Tuning a minibinder against a Cellulomonadaceae DUF86 protein

An arginine stands out on this site, reaching from a helix beside a stretch of nonpolar side chains. It belongs to the target, a DUF86 domain-containing protein from Cellulomonadaceae, which is paired here with a 78-residue minibinder. All structures and binding effects below are model predictions, so experiments might show something different.

Target sequence: MQRDRLFVTGMVDACVRIVHLTDGRDVTELERTPTEREALLWNFTVPGEAANQVSDDLRAAHPDVPWRHATSLRNRIVHGYWAIELDVLVSTARQVVPDMLERLRRAFAALDR

Starting binder sequence: AEEAAEYLRLIERSREEDATKYEFLSMFLPLLVRDDDPAALRRLERIAAAGGSDEERYEAVRRLARRVVARMLRRAAQ

This is the structural model for those sequences.
């Protein structure tokens, strides 16, 4: 589906930006740079919003992507607790997001066929 | 593997709410196990379906994450 391609591309791009924002920057540096910290938070919400809009067929085809939990995390960030601890976000960006990016890239490649 | 253990400890020590910690660990586990631990993925699905309190769901997924990370550390040592 053409909409699925749009949303998966958005998720991939957000994951790439998350990795870039935390590459070579530690928690102390991000605390001093509020623009970069806000960008990091924003990009953590993009996969969850996109995951909510992809088709059921795409979700079923790629169950190794945590679509529902991405949406739930976005909702928690957006609706109540923008004060997510920065060390949690940085550690997630380093330990979780690269694997998610790999899985999203495989989903994108399958759509491009 | 040691990085996965560090992440789990950081989530456990975090002052975030149990509902938030649950979501971080629930995102983490499927990405961590890949395709070689389908029992862990089924257990995660059962935790989500059980409909317990935020505290109960967090504690269940935390225990699951500890087992998965311990398995990874054993494999890395071989």
């Amino acid at each position: 589906m053409q909409r699925d391609r749009l949303f998966v591309t958005g998720m991939v791009d957000a994951c790439v930006r998350i990795v870039h924002l935390t590459d070579g920057r530690d928690v102390t540096e991000l605390e001093r740079t509020p623009t970069e910290r806000e960008a990091l938070l924003w990009n953590f919400t993009v996969p969850g919003e996109a995951a909510n809009q992809v088709s059921d067929d795409l979700r079923a085809a790629h169950p190794d992507v945590p679509w529902r939990h991405a949406t739930s995390l976005r909702n928690r960030i957006v609706h109540g607790y923008w004060a997510i601890e920065l060390d949690v976000l940085v550690s997630t960006a380093r330990q979780v997001v690269p694997d998610m990016l790999e899985r999203l890239r495989r989903a994108f490649a399958a759509l491009d066929r | 593997a040691e990085e996965a253990a560090e992440y789990l400890r950081l989530i456990e020590r975090s002052r975030e709410e149990d509902a938030t910690k649950y979501e971080f660990l629930s995102m983490f586990l499927p990405l961590l196990v890949r395709d070689d631990d389908p029992a862990a993925l089924r257990r995660l699905e059962r935790i989500a379906a059980a409909g317990g309190s935020d505290e109960e769901r967090y504690e269940a997924v935390r225990r699951l994450a500890r087992r998965v990370v311990a398995r990874m550390l054993r494999r890395a040592a071989q």

That arginine is the target's R76. The binder meets the site with its first two helices and the loop between them. Mutations are always in the binder, and the residues they touch belong to the target. The starting design serves as the current lead until a candidate beats it.

We begin with R to W at position 34, in helix 2, where the arginine forms a salt bridge with D99. This variant is predicted to bind more strongly than the starting design, and it becomes the current lead. The tryptophan lies against P63, D64 and R103. Its broad ring probably buries enough surface to outweigh losing both the salt bridge and a backbone hydrogen bond from the binder's P30 to R103.

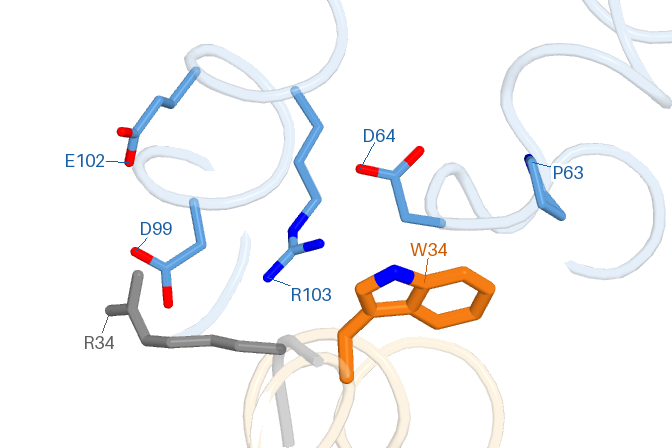
R to W at position 34 near the target's P63, D64, D99 and R103, with the old side chain gray, the new one orange and target residues blue. Each close-up shows one of several predicted models, with close polar atoms joined by dashes; a bond that most other predictions lack is treated as absent in the text.

Next is T to D at position 20, a helix 2 threonine that hydrogen bonds to R76. The mutation likely disfavors complex formation severely. No reliable binding arrangement emerges. Aspartate might seem a natural partner for arginine, so the contacts don't explain this.

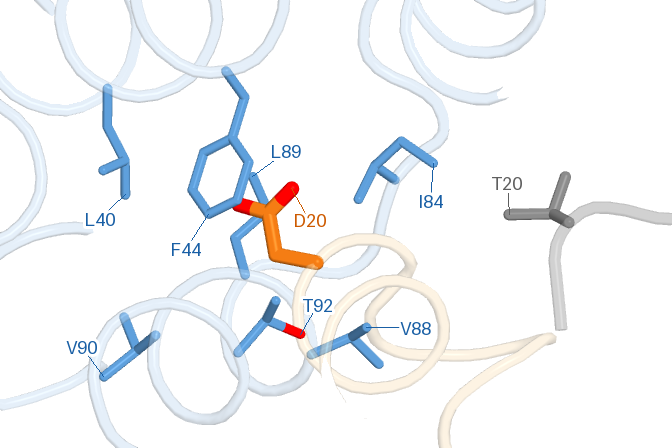
T to D at position 20, overlaid on the lead's pose, with the target's I84, V88, L89 and T92.

L to Y at position 31 replaces a helix 2 leucine nestled among V96, D99, M100 and R103. When it is modeled, the complex is destabilized. Tyrosine keeps those partners and also touches P66, but its rigid ring and hydroxyl may fit this largely nonpolar spot less well.

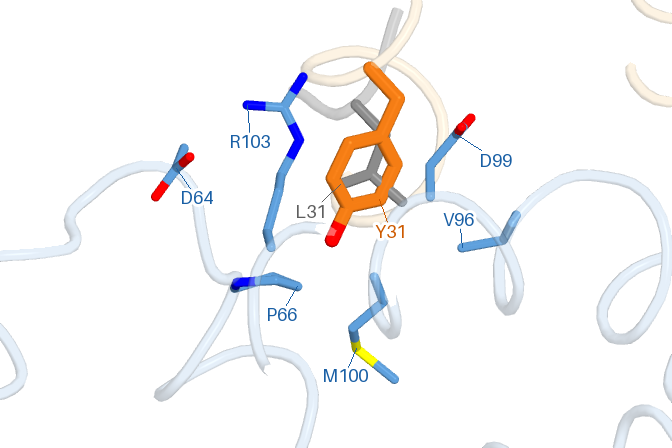
L to Y at position 31 among the target's P66, V96, D99, M100 and R103.

One candidate combines E to A at position 16 with F to D at position 24. The loop glutamate touches I84 and E85 and hydrogen bonds to the E85 backbone, while the helix 2 phenylalanine sits against L73, I84, V88 and T92. The predicted hold on the target is far looser, with no dependable docking. Putting a charge into that hydrophobic cluster is the obvious suspect, though the two mutations can't be separated.

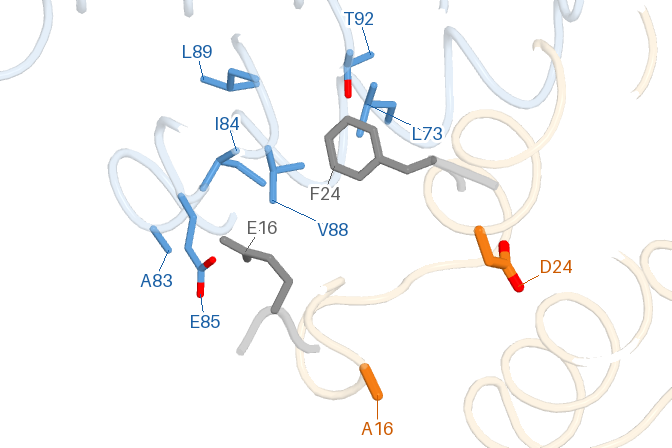
E to A at position 16 and F to D at position 24, overlaid on the lead's pose, with the target's L73, I84, E85, V88 and T92.

Y to N at position 7 alters a helix 1 tyrosine that covers S91, T92, Q95 and V96 and hydrogen bonds to T92. The variant is expected to bind far more weakly than the current lead. Its placement becomes uncertain, probably because asparagine is too short to stand in for either the ring or its hydroxyl.

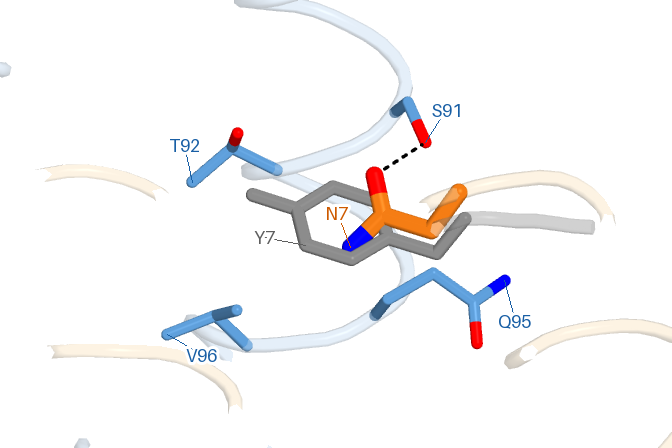
Y to N at position 7 beside the target's S91, T92, Q95 and V96.

W to N at position 34 revisits the tryptophan resting on P63, D64 and R103. This likely disfavors complex formation. Asparagine only grazes R103, which supports the idea that broad surface coverage is what pays here.

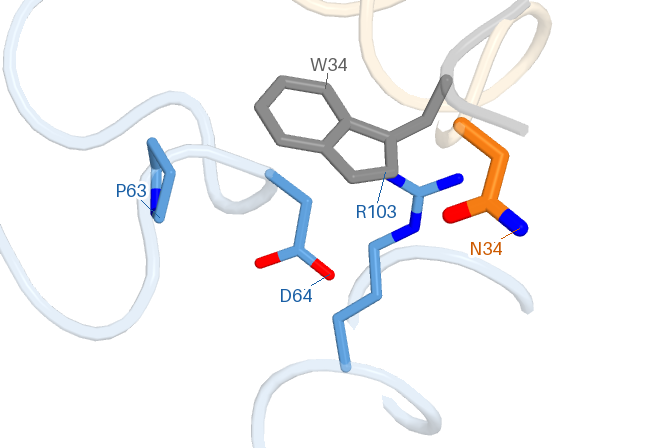
W to N at position 34 beside the target's P63, D64 and R103.

E to P at position 23 swaps out a helix 2 glutamate that hydrogen bonds to H69 and touches S72 and L73. In the model, the complex is badly destabilized and has no trustworthy geometry. Proline lacks the backbone NH a helix needs, so it may distort the binder's main contact helix.

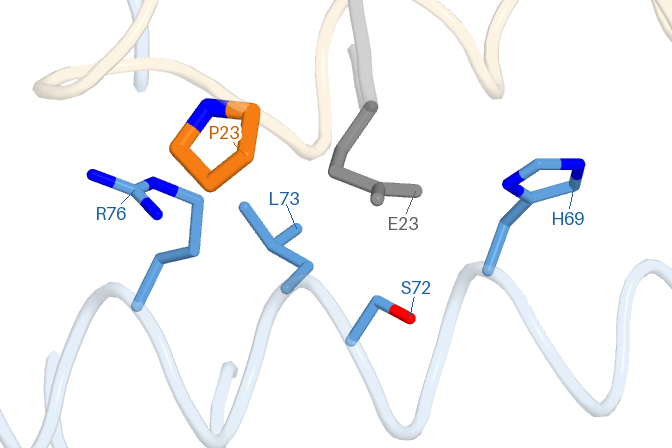
E to P at position 23, overlaid on the lead's pose, with the target's H69, S72, L73 and R76.

Now take A to W at position 19, where a helix 2 alanine tucks against R76. The expected effect is a much looser hold. The binder finds no convincing placement, perhaps because there is no room for a large ring.

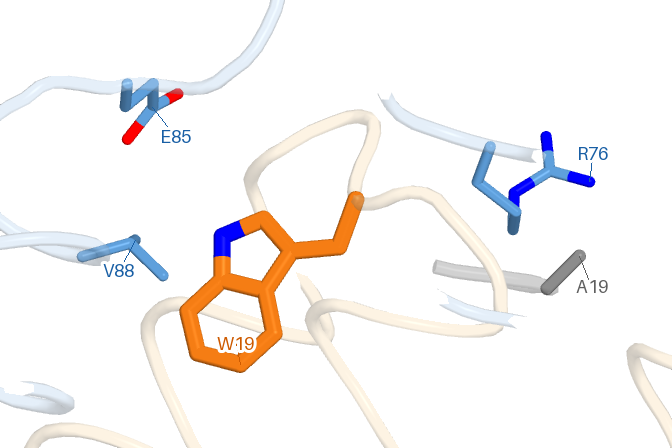
A to W at position 19, overlaid on the lead's pose, with the target's R76, E85 and V88.

E to A at position 3 shortens a helix 1 glutamate that just brushes Q95. This variant is predicted to bind far more weakly than the current lead. It has no well-defined binding mode, a result that so light a contact doesn't explain.

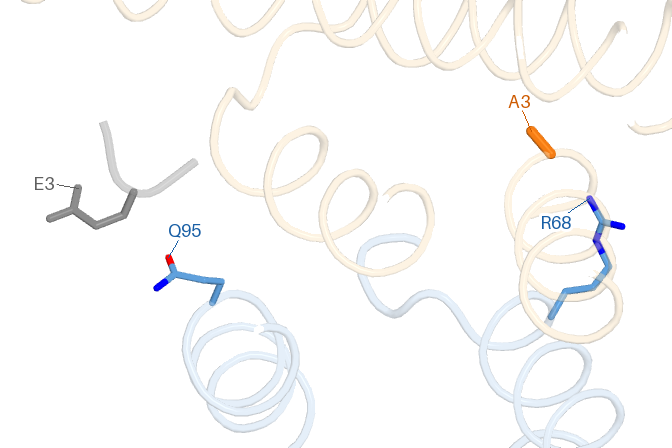
E to A at position 3, overlaid on the lead's pose, with the target's R68 and Q95.

A to E at position 19 returns to the alanine against R76. It likely disfavors complex formation heavily, leaving the docking unresolved. Since a bulky aromatic and a complementary charge both fare badly, small size seems to be what this position needs.

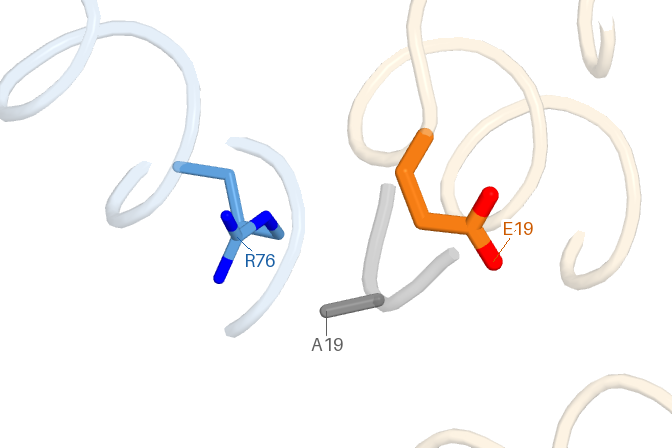
A to E at position 19, overlaid on the lead's pose, with the target's R76.

Another pair is E to M at position 16 with E to S at position 23. The first glutamate touches I84 and E85, bonding to the E85 backbone despite their like charges, and the second contacts H69, S72 and L73. When the pair is modeled, the complex is stabilized, and both mutations enter the current lead. Methionine rests on E85 and V88, and serine on L73. The binder's I11 also reaches V88 and its F24 reaches L89, while its Y22 leaves H69. Trading charge repulsion for nonpolar packing is a plausible reason, but neither mutation can be credited alone.

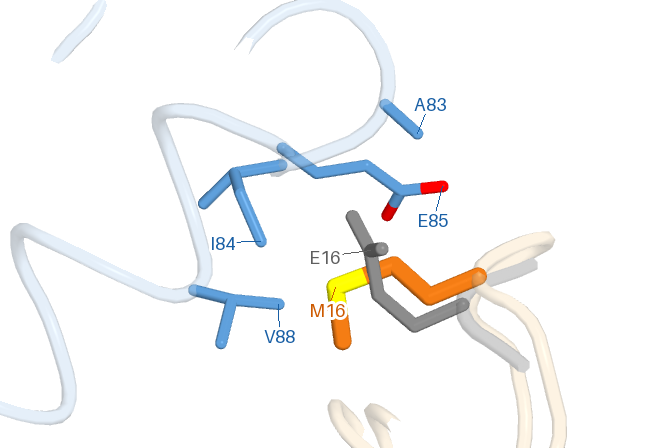
E to M at position 16 beside the target's A83, I84, E85 and V88.

P to F at position 30 replaces a helix 2 proline that touches only P66. The predicted hold is tighter, making this the current lead. Phenylalanine spreads across D64, V65, P66 and H69, and the binder's S26 now hydrogen bonds to H69. The added coverage probably helps, and removing a proline may also steady the helix.

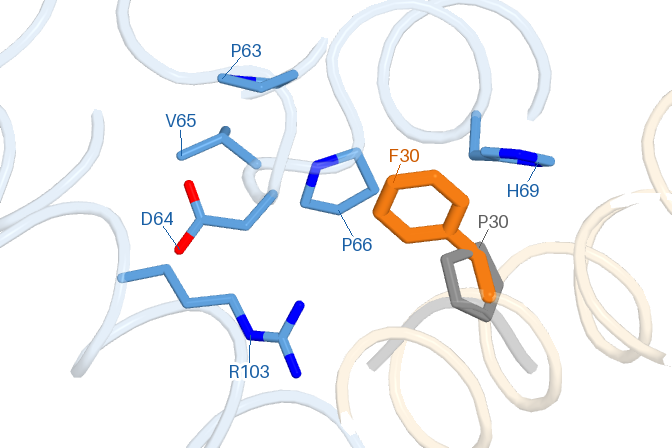
P to F at position 30 beside the target's D64, V65, P66 and H69.

F to W at position 28 enlarges a helix 2 ring that leans on V96. Predicted binding is on par with the current lead, which stays as it is. Tryptophan still touches only V96, so its extra area apparently goes unused.

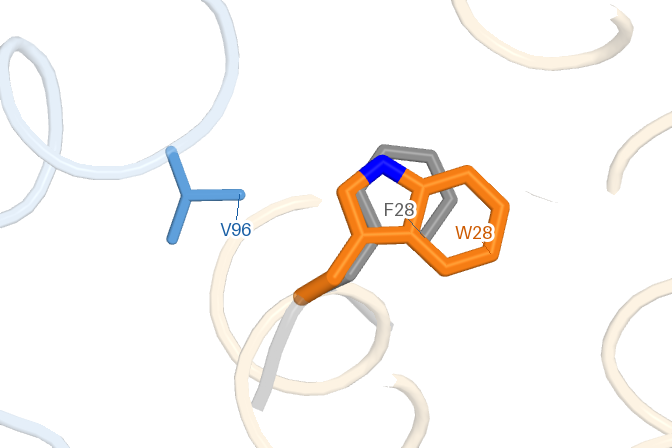
F to W at position 28 beside the target's V96.

E to D at position 3 comes together with L to I at position 31. The glutamate lies on Q95, and the leucine on P66, V96, D99, M100 and R103, with a backbone hydrogen bond to R103. The pair likely leaves complex formation about unchanged and isn't kept. Aspartate still meets Q95, and isoleucine loses only V96. Both preserve the original chemistry, which may be why they are tolerated together.

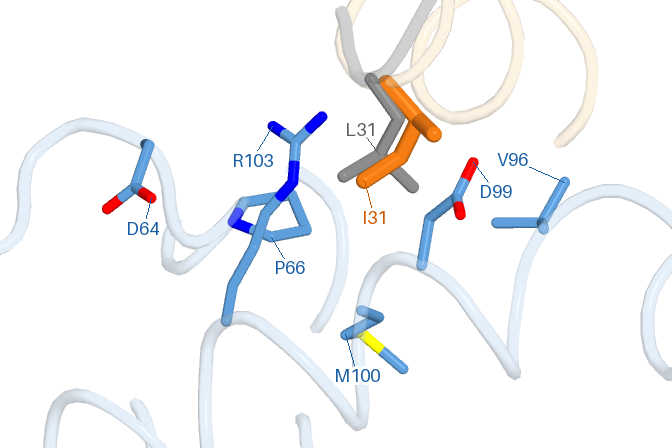
L to I at position 31 among the target's P66, V96, D99, M100 and R103.

M to N at position 16 changes the loop methionine lying on E85 and V88. Once modeled, the complex is greatly destabilized, and the binder's position is unclear. Glutamate and methionine both support docking, so a longer side chain may be needed to reach the target from here.

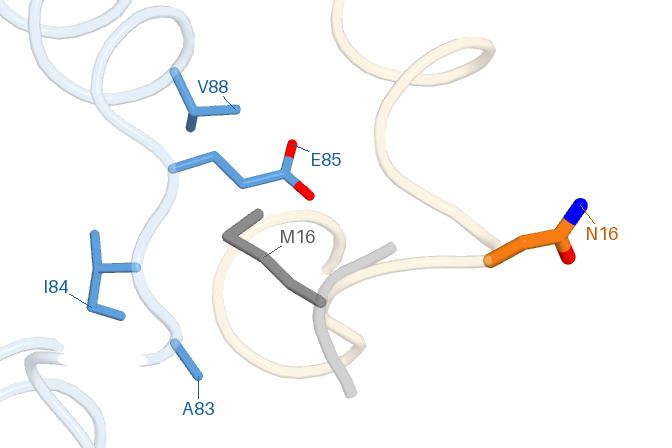
M to N at position 16, overlaid on the lead's pose, with the target's I84, E85 and V88.

Consider L to F at position 10 with F to W at position 30. The helix 1 leucine contacts D87 and V88, and the phenylalanine covers D64, V65, P66 and H69. The computed hold is far looser. The new phenylalanine touches S91 instead, and the binder's I11 loses V88. Tryptophan keeps P66 and H69 and hydrogen bonds to the backbone of P63 and D64, but loses V65. Extra bulk may disturb the fit, though either mutation could be responsible.

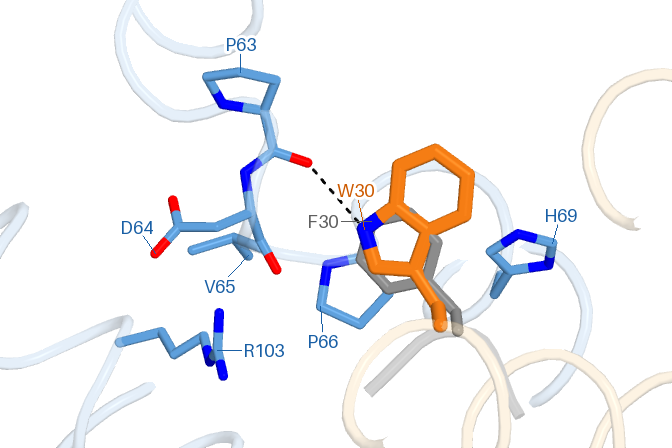
F to W at position 30 beside the target's P63, D64, V65, P66 and H69.

R to N at position 15 alters a loop residue that makes a backbone hydrogen bond to E85. The variant is expected to bind about as well as the current lead, so it isn't adopted. The bond survives, as one would expect when the main chain supplies it.

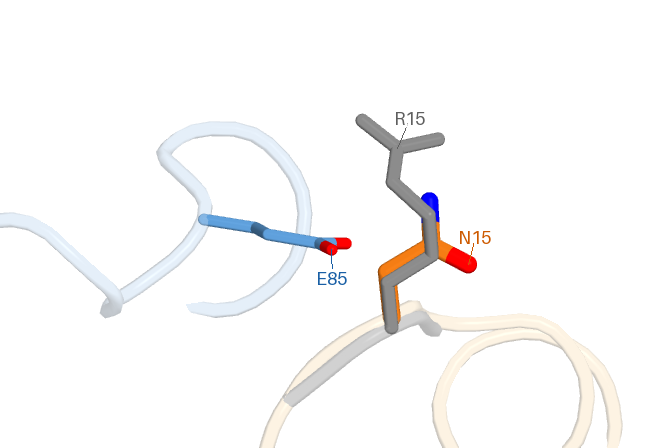
R to N at position 15 beside the target's E85.

S to D at position 14 replaces a loop serine in faint contact with E85 and V88. This likely disfavors complex formation. Aspartate touches V88 but sits close to the negatively charged D87. The binder's R15 trades its backbone bond to E85 for a salt bridge, which apparently doesn't offset the repulsion.

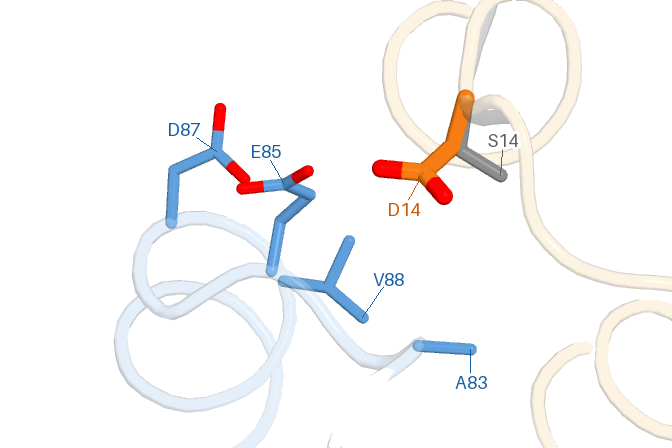
S to D at position 14 beside the target's E85, D87 and V88.

I to M at position 11 is paired with E to A at position 17. The helix 1 isoleucine touches V88, and the loop glutamate forms a salt bridge with R76. When the pair is modeled, the complex is essentially unaffected, and the current lead stands. Methionine keeps V88, while alanine makes no lasting contact and the binder's T20 now packs against R76 instead of hydrogen bonding to it. The salt bridge thus looks dispensable, at least in this combination.

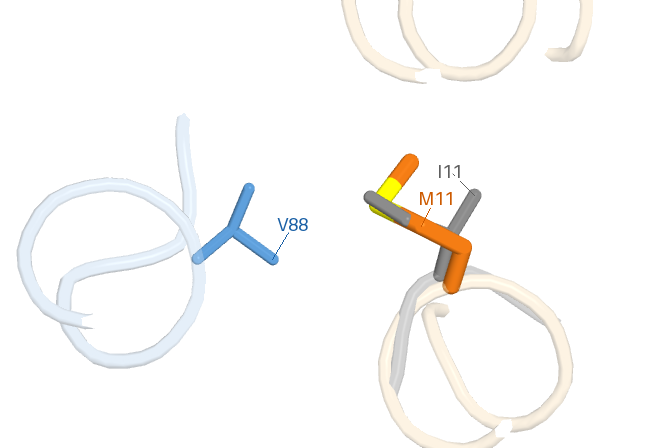
I to M at position 11 beside the target's V88.

The best design overall carries E to M at position 16, E to S at position 23, P to F at position 30 and R to W at position 34. It is predicted to bind far better than the starting design, with a confidently modeled interface.

Final binder sequence: AEEAAEYLRLIERSRMEDATKYSFLSMFLFLLVWDDDPAALRRLERIAAAGGSDEERYEAVRRLARRVVARMLRRAAQ

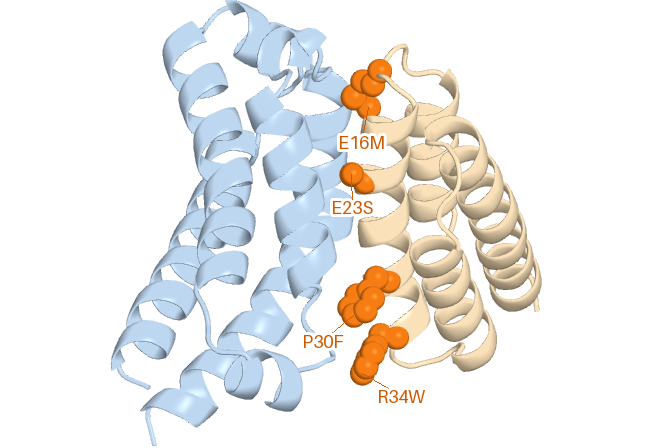
The whole final complex, with the target pale blue, the binder pale orange and the side chains that differ from the start as orange spheres.

For this target, the predictions favor broad nonpolar coverage. Keep the binder's Y7 over T92 and V96, F24 in the cluster around L73, I84 and V88, and an aliphatic residue at position 31 against M100 and R103. Phenylalanine at position 30 and tryptophan at position 34 suit the target's loop from P63 to P66. Position 16 does best with a long, uncharged methionine, tested alongside serine at position 23. Near the target's R76, the models prefer alanine at position 19 and threonine at position 20, and they favor keeping an acidic residue at position 3.

Positions 15 and 28 appear more forgiving. The predictions argue against proline at position 23, aspartate at positions 14 and 20, tyrosine at position 31, anything large at position 19, and short polar replacements at positions 7, 16 and 34.